# Side-chain choices in an antibody against a ChsH2 OB-fold protein

A loop glutamate stands out at this site on the ChsH2 C-terminal OB-fold domain-containing protein: both chains of the starting antibody Fv reach it, VH through hydrogen bonds and VL through an aromatic ring.

Target sequence: METLLKPTLYTSEGALLGGRCTCGHVFFPMQGHGCEVCGRHGADLQPMALTGRGKLLSSTVVHLHADKARATPFTIGKIALTDGPVVRTLLVDPVQQIAPGTEMVTALVPVGTGDDGSAILDLRFKPEH

Starting design: VH: QVQLQESGPGLVKPSETLSLTCTVSGFSVTSSNLHWVRQAPGKGLEWLGVIDYNGNIKYNTPFTSRLTISVDTSKNQFSLKLSSVTAADTAVYYCARSNPEGDGHWGQGTLVTVSS VL: EIVLTQSPDFQSVTPKEKVTITCRASQSVYMFLHWYQQKPDQSPKLLIKHATYLASGIPSRFSGSGSGTDFTLTINSLEAEDAATYYCQQALSYKFTFGQGTKLEIK

Predicted starting complex, target first:
Amino acid sequence: METLLKPTLYTSEGALLGGRCTCGHVFFPMQGHGCEVCGRHGADLQPMALTGRGKLLSSTVVHLHADKARATPFTIGKIALTDGPVVRTLLVDPVQQIAPGTEMVTALVPVGTGDDGSAILDLRFKPEH
Amino acid sequence: QVQLQESGPGLVKPSETLSLTCTVSGFSVTSSNLHWVRQAPGKGLEWLGVIDYNGNIKYNTPFTSRLTISVDTSKNQFSLKLSSVTAADTAVYYCARSNPEGDGHWGQGTLVTVSS
Amino acid sequence: EIVLTQSPDFQSVTPKEKVTITCRASQSVYMFLHWYQQKPDQSPKLLIKHATYLASGIPSRFSGSGSGTDFTLTINSLEAEDAATYYCQQALSYKFTFGQGTKLEIK
Repeated sequence: METLLKPTLYTSEGALLGGRCTCGHVFFPMQGHGCEVCGRHGADLQPMALTGRGKLLSSTVVHLHADKARATPFTIGKIALTDGPVVRTLLVDPVQQIAPGTEMVTALVPVGTGDDGSAILDLRFKPEH
Repeated sequence: QVQLQESGPGLVKPSETLSLTCTVSGFSVTSSNLHWVRQAPGKGLEWLGVIDYNGNIKYNTPFTSRLTISVDTSKNQFSLKLSSVTAADTAVYYCARSNPEGDGHWGQGTLVTVSS
Repeated sequence: EIVLTQSPDFQSVTPKEKVTITCRASQSVYMFLHWYQQKPDQSPKLLIKHATYLASGIPSRFSGSGSGTDFTLTINSLEAEDAATYYCQQALSYKFTFGQGTKLEIK
């Protein structure tokens, strides 16, 4: 039995809950406040499934953090999604050095246990190979 | 061209283990989510379980004690074993592919009859 | 568990008419809902992915709409080969669930 930590952001298959403006701009996450390119809102912003594929632009290993509950080290990657948006997110391996340009995919990994004993999953990115 | 093909015995005796293999081509078993789904005669579709492209296996709750899904990457195959079968397990068994792009490719299905 | 409830269970329809099939989810699945067509003795065939996108090779008389909890499959001008059972399927969670099916027959 498994639950998603952030079910408004991604699916259990690793698809991302993004959006598309009628102007053509693709963004993540889905939001209705306004297109950052053209300012349209409401019905002009529609949900769009993003594949979760992209290329790594850069990454940073974090060895120190203010939140003592978060285990260190961990790695944040800057990823250019195939569908357009650039995102900053956690990578699966906390210390692996991954070359810029590497093809990346999403993965759901266990990050905790719920009160009912279910695994809690969160989204990470990893090299496709 | 993506293809999935189920194979295995069409007849299984009660209390024995049902064993099926899905052979895939046009993609690697490690590059997609791979599902087993069944359909009893005249009934709807019932999801059994999945092996995702990260290798994580998940089962539908009623089947957790009886169902095993496995993969053989060298043969580009994934398999289903369902133990302790009864007549209620008579169904057409499908393997199916899914991915975040929303693609849904299904095998042709194979009928498994559970009978003495 | 996400429950999908289709309506109607069965419909007998005259060729050339517009057919509407609905699917209601017990909780929001956003746009992660697919529609399948299954003809007798055949495997399910993907018609609509992500609520509104027509799958490759599917005739334009098929369309999908909706998001969140309420979804509709529309056949704009029914043809004889459209006699089949139609299923909605959610892909938000790893446990795929299917609607109970809607059987269409030709009058």

All structures and binding effects here, however believable, are computed rather than measured. Numbering is sequential along each chain, and each variant is compared with the running best, initially the starting design.

## 1. VH N56Y

What does an aromatic ring do at this CDR-H2 position?

Predicted affinity falls sharply. VH Asn56 only grazes target Leu108, and with tyrosine the complex cannot be modelled reliably. The ring may be too bulky here.

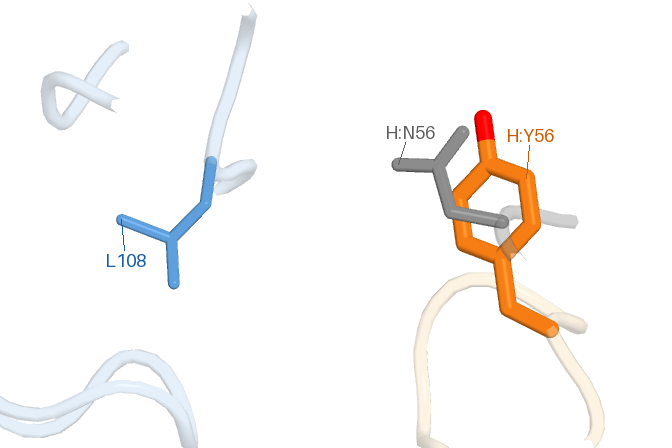
VH N56Y beside target Leu108, with the old side chain gray, the new one orange and the target blue. Dashes in these pictures mark polar contacts in a single prediction; the text goes by what most predictions agree on, which may be fewer bonds.

## 2. VH N56T + VH S98T

How does threonine fare in both CDR-H2 and CDR-H3?

The predicted loss is large, with no dependable pose. VH Ser98 normally hydrogen-bonds to target Glu13. Threonine keeps the hydroxyl but adds a methyl that could crowd it, although replacing VH Asn56 may also be responsible.

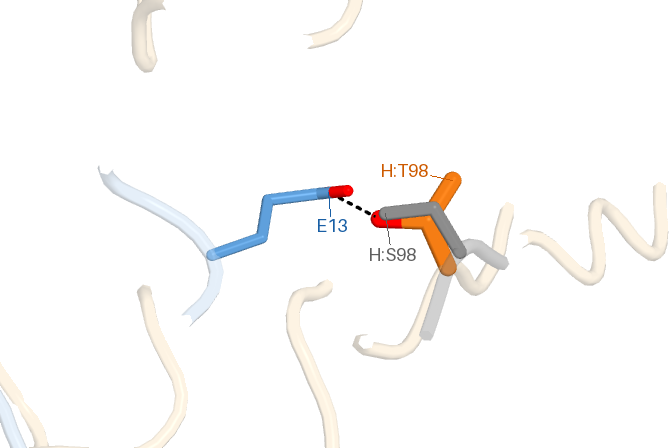
VH S98T beside target Glu13.

## 3. VL M31A

What follows from trimming a CDR-L1 methionine to alanine?

Predicted affinity rises, making this the running best. VL Met31 rests against target Pro47, Met48 and Ala49; alanine gives up Ala49, and VL Leu92 loses a hydrogen bond to target Ser12. However, framework VL Ser67 now hydrogen-bonds to target Gln46 and meets Pro47, suggesting that the shorter side chain allows a closer approach.

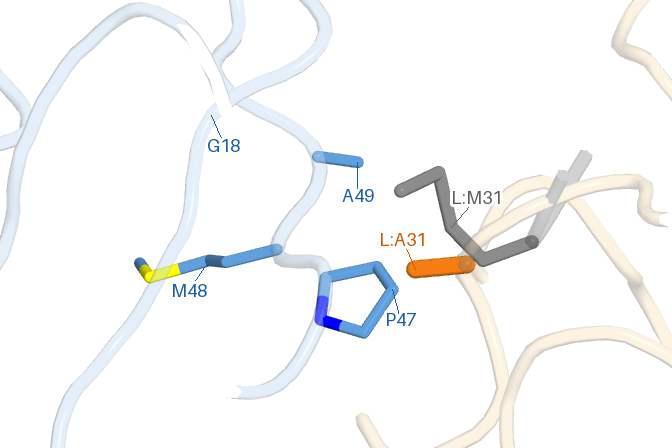
VL M31A with target Pro47, Met48 and Ala49.

## 4. VH E101P + VL F32V

What happens with proline in CDR-H3 and valine in CDR-L1?

A large predicted loss follows, leaving the binding mode uncertain. In the running best, VH Glu101 forms a salt bridge with target Arg53, and VL Phe32 covers target Thr11, Ala15, Leu17 and Ala49. Valine may underfill that patch, or proline may distort its loop.

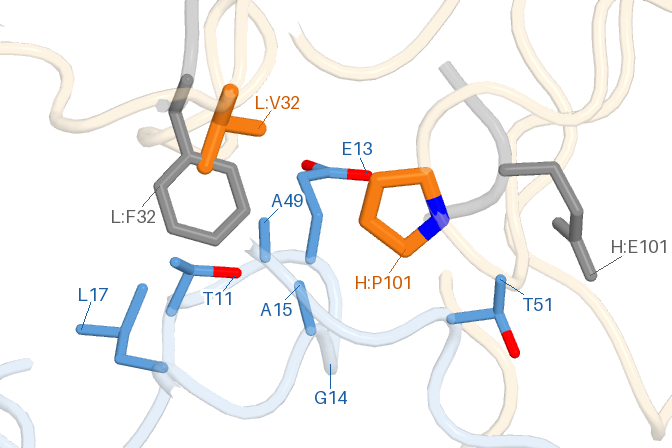
VL F32V + VH E101P with target Thr11, Ala15, Leu17, Ala49 and Thr51.

## 5. VH Y53E + VL L92F

How does the site respond to an acid in CDR-H2 and a ring in CDR-L3?

Predicted affinity falls steeply, and no trustworthy complex emerges. VH Tyr53 lightly brushes target Thr106 through Leu108, as VL Leu92 does target Thr11 and Ser12. Such faint contacts do not explain the result.

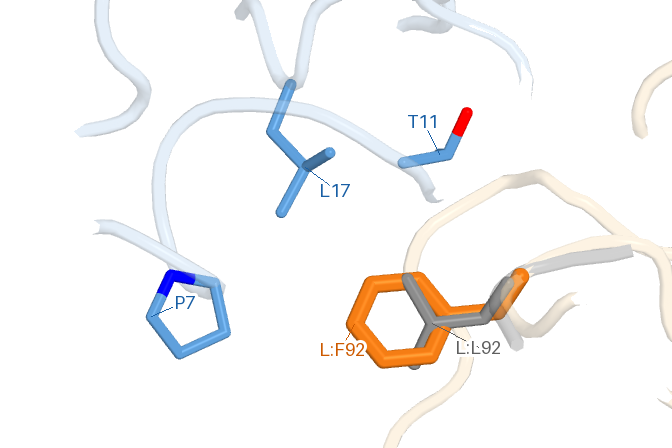
VL L92F, overlaid on the earlier design's pose, with target Pro7, Thr11 and Leu17.

## 6. VL F32W + VL S93T

What comes of enlarging both side chains while keeping their character?

The result is a large predicted loss and an unresolved pose. Tryptophan may overfill the patch that VL Phe32 occupies around target Ala15 and Leu17. VL Ser93 hardly reaches target Ser12, but its replacement could contribute too.

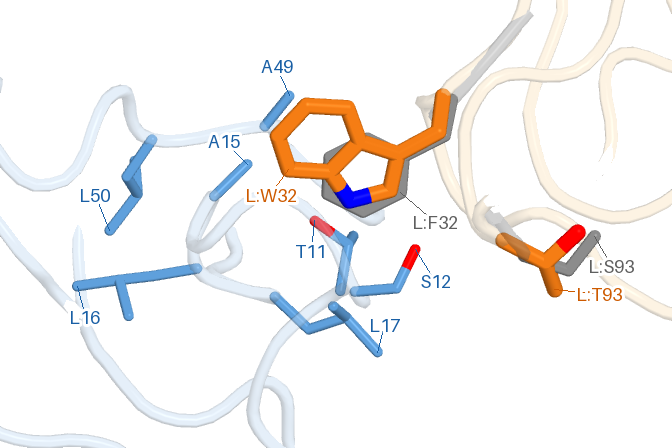
VL F32W + VL S93T, overlaid on the earlier design's pose, with target Thr11, Ser12, Ala15, Leu17 and Ala49.

## 7. VL Y94T

How does threonine compare with this CDR-L3 tyrosine?

Predicted affinity falls a long way, and the antibody has no reliable placement. VL Tyr94 lies against target Ser12 and hydrogen-bonds to it through its own backbone. Threonine has the same backbone groups, so the ring probably supplies packing or supports the loop's shape.

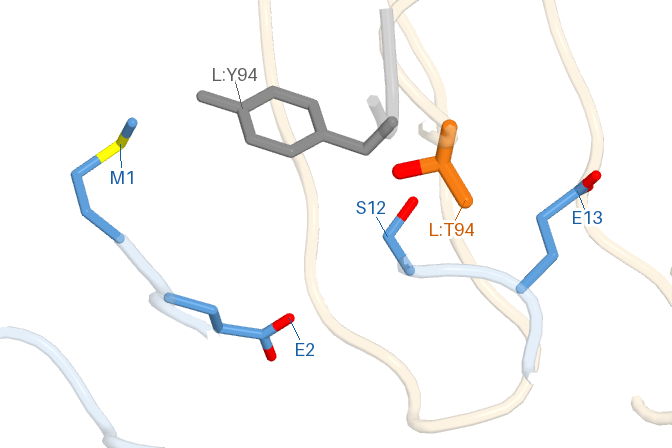
VL Y94T, overlaid on the earlier design's pose, with target Ser12 and Glu13.

## 8. VH K58F + VL K95P

What happens when a lysine on each chain turns nonpolar?

A large predicted gain makes this the running best. VH Phe58 gives up lysine's salt bridge with target Glu2 but still lies against that residue and reaches target Leu121. VL Pro95 meets target Met1, where lysine has no lasting contact. VH Asn54 now bonds to target Lys126, while VH Asn56 takes over its bond to the target Leu108 backbone. Nonpolar packing or a stiffer CDR-L3 could explain the gain, but neither replacement is tested alone.

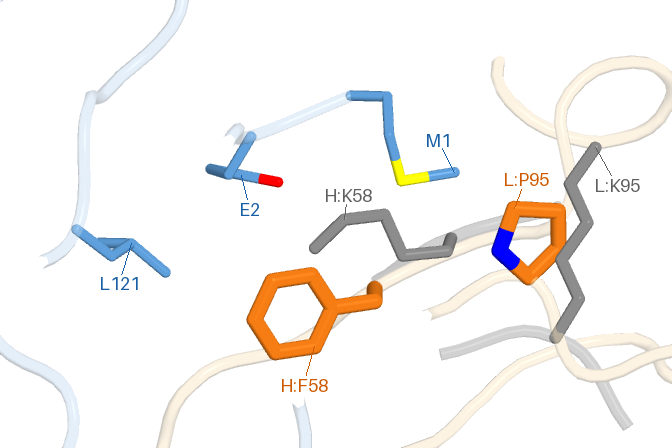
VH K58F + VL K95P with target Met1, Glu2 and Leu121.

## 9. VH N99D

What does turning a CDR-H3 amide into an acid do?

Predicted affinity falls. Either side chain only skims target Glu13, and VH Tyr53 gains contact with target Thr106. Repulsion between the new carboxylate and target Glu13 is a plausible cause.

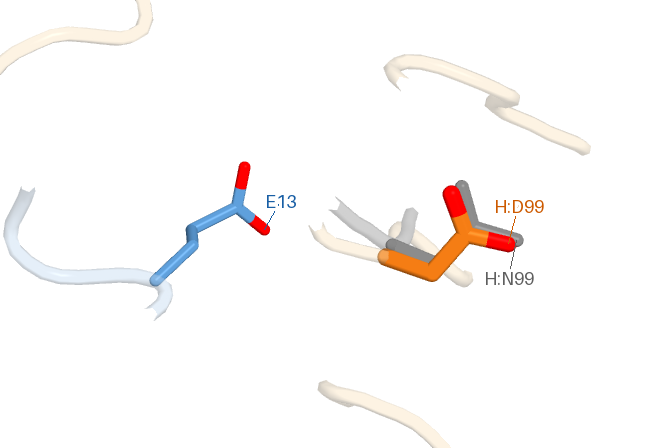
VH N99D beside target Glu13.

## 10. VH E101H + VL A31R

How do histidine in CDR-H3 and arginine in CDR-L1 fare?

Together they bring a large predicted loss. VH His101 stays against target Thr51 but lacks the salt bridge to Arg53. VL Arg31 bonds to the target Pro47 backbone, yet VL Ser67 loses target Gln46 and Pro47, and VL Leu92 loses target Leu17. The long arginine may hold VL away.

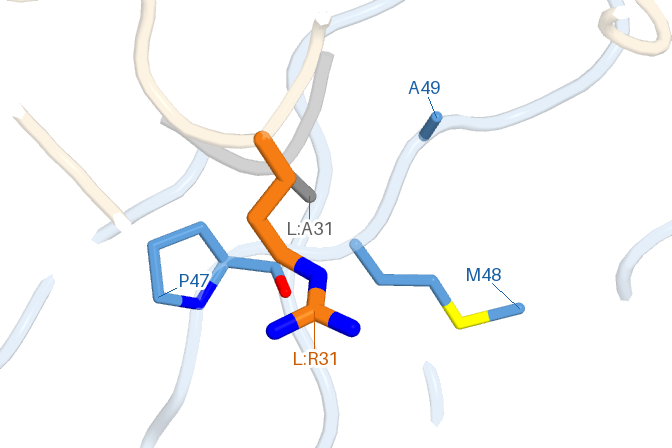
VL A31R with target Pro47, Met48 and Ala49.

## 11. VH N56I + VL L92Y

What is the effect of isoleucine in CDR-H2 with tyrosine in CDR-L3?

Predicted affinity falls heavily, with no credible pose. Isoleucine's side chain cannot reproduce the hydrogen bond from VH Asn56 to the target Leu108 backbone. Tyrosine may also be too large where VL Leu92 touches target Leu17 and pairs backbones with Ser12.

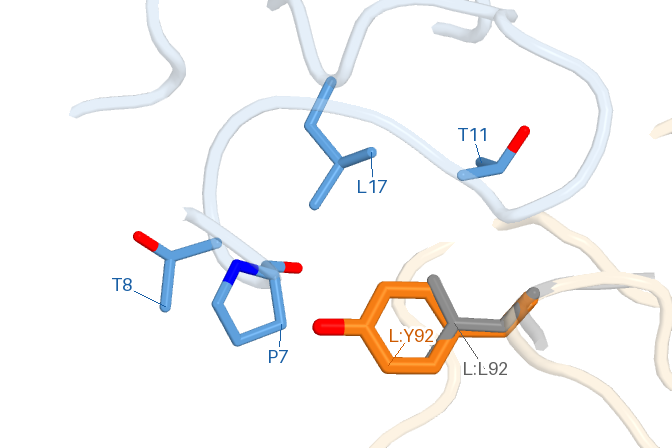
VL L92Y, overlaid on the earlier design's pose, with target Pro7, Thr8, Thr11 and Leu17.

## 12. VL Y94W + VL F96H

What follows from exchanging these CDR-L3 rings for others?

Predicted affinity holds about level, so the running best stays. VL Trp94 keeps tyrosine's contacts with target Ser12 and Glu13, and VL His96 meets Glu13 as phenylalanine does. These rings appear able to do the same work.

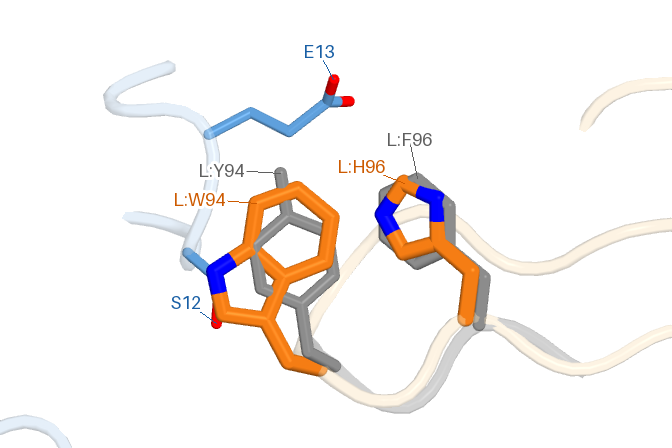
VL Y94W + VL F96H with target Ser12 and Glu13.

## 13. VH F58T + VH E101A

How do smaller side chains fare in CDR-H2 and CDR-H3?

There is little predicted change, and neither is carried forward. VH Thr58 trades packing against target Glu2 and Leu121 for a hydrogen bond to Glu2, while VH Asn54 gains one to the target Leu108 backbone. VH Ala101 still touches target Thr51 but loses the Arg53 salt bridge, which seems either dispensable or offset by the new bonds.

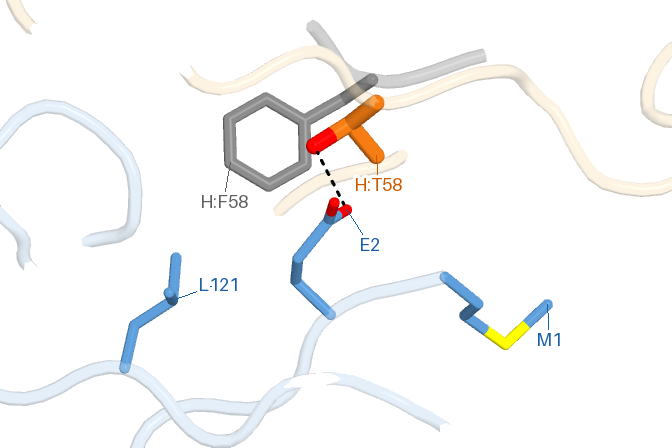
VH F58T with target Met1, Glu2 and Leu121.

## 14. VH S98A + VL Y30A

What does alanine do in place of this serine and tyrosine?

The predicted loss is severe, and no pose can be trusted. The variant removes both the VH Ser98 hydroxyl that bonds to target Glu13 and the VL Tyr30 ring lying against target Leu17 and Pro47. Either could account for it.

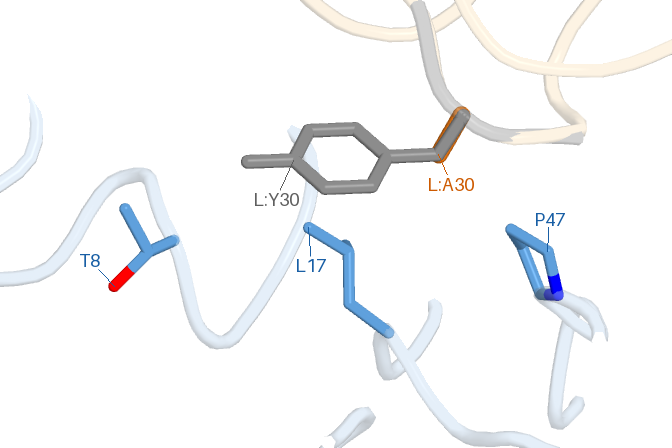
VL Y30A, overlaid on the earlier design's pose, with target Thr8, Leu17 and Pro47.

## 15. VH P100R + VL S93V

What happens with arginine in CDR-H3 and valine in CDR-L3?

Predicted affinity rises, and the pair enters the running best. VH Pro100 rests on target Gly14, Ala15 and Thr51. Arginine hydrogen-bonds to the backbones of target Gly14, Thr51 and Thr106 and to the Thr106 side chain, while lying along Thr51, Arg53 and Val105. These contacts may outweigh repulsion from target Arg53. VL Val93 merely brushes target Leu4 and Ser12, but its share cannot be separated.

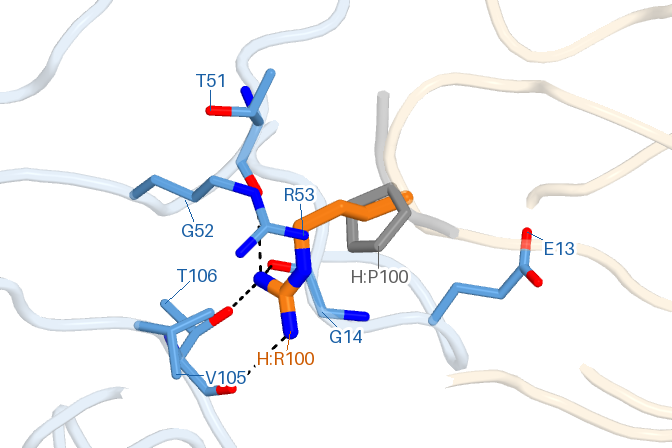
VH P100R with target Gly14, Thr51, Arg53, Val105 and Thr106.

## 16. VH Y53W + VL A31V

What does extra nonpolar bulk do in CDR-H2 and CDR-L1?

Predicted affinity is essentially unchanged, and the running best stands. VH Trp53 keeps target Glu13 and Ala107 and adds Gly14 and Thr106, bonding to the latter's backbone. VL Val31 adds target Ala49, and VL Tyr30 bonds to the target Gly18 backbone. However, VL Ser67 loses target Gln46 and Pro47, and VL Leu92 loses target Leu17, so the changes may cancel.

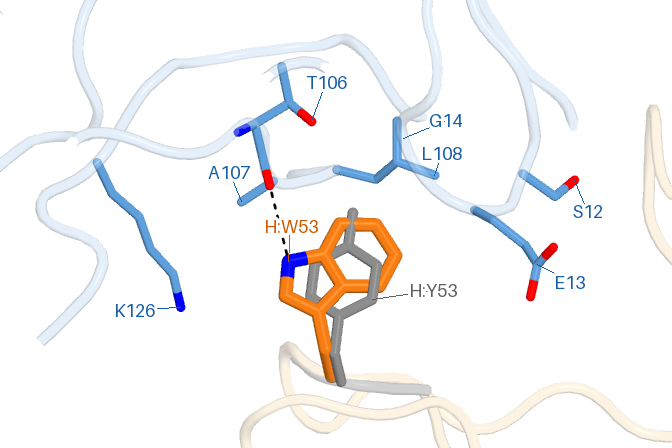
VH Y53W with target Glu13, Gly14, Thr106 and Ala107.

## What this target wants from a binder

Variant 15 is the overall best, with a large predicted gain over the start. It carries VH K58F + P100R and VL M31A + S93V + K95P.

Final design: VH: QVQLQESGPGLVKPSETLSLTCTVSGFSVTSSNLHWVRQAPGKGLEWLGVIDYNGNIFYNTPFTSRLTISVDTSKNQFSLKLSSVTAADTAVYYCARSNREGDGHWGQGTLVTVSS VL: EIVLTQSPDFQSVTPKEKVTITCRASQSVYAFLHWYQQKPDQSPKLLIKHATYLASGIPSRFSGSGSGTDFTLTINSLEAEDAATYYCQQALVYPFTFGQGTKLEIK

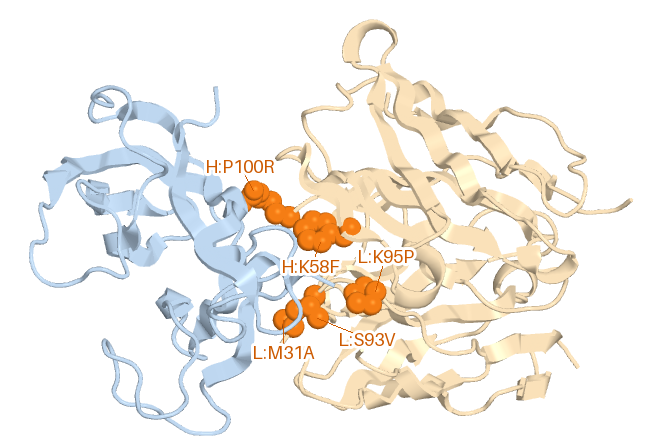
The final complex, with the target pale blue, the binder pale orange and side chains that differ from the start as orange spheres.

The predictions favor neutral hydrogen-bonding partners for target Glu13, namely VH Asn33 and Ser98, with rings at VL 94 and 96 against the same loop. Around target Leu17 they favor keeping VL Tyr30, Phe32 and Leu92, though these are only replaced in pairs with other positions. A small residue at VL 31 appears to let VL Ser67 reach the target.

On VH, the models prefer Asn56 beside the target Leu108 backbone. They also favor VH Arg100, which reaches target backbone groups, together with VL Val93, and VH Phe58 together with VL Pro95 near the target's N-terminus. VH 58 and 101 show some latitude, jointly accepting threonine and alanine.

The predictions argue against an acid at VH 99, tyrosine at VH 56, threonine at VL 94 and long side chains at VL 31. Less certainly, since the evidence comes from paired replacements, they also discourage rings at VL 92 and resizing VL Phe32.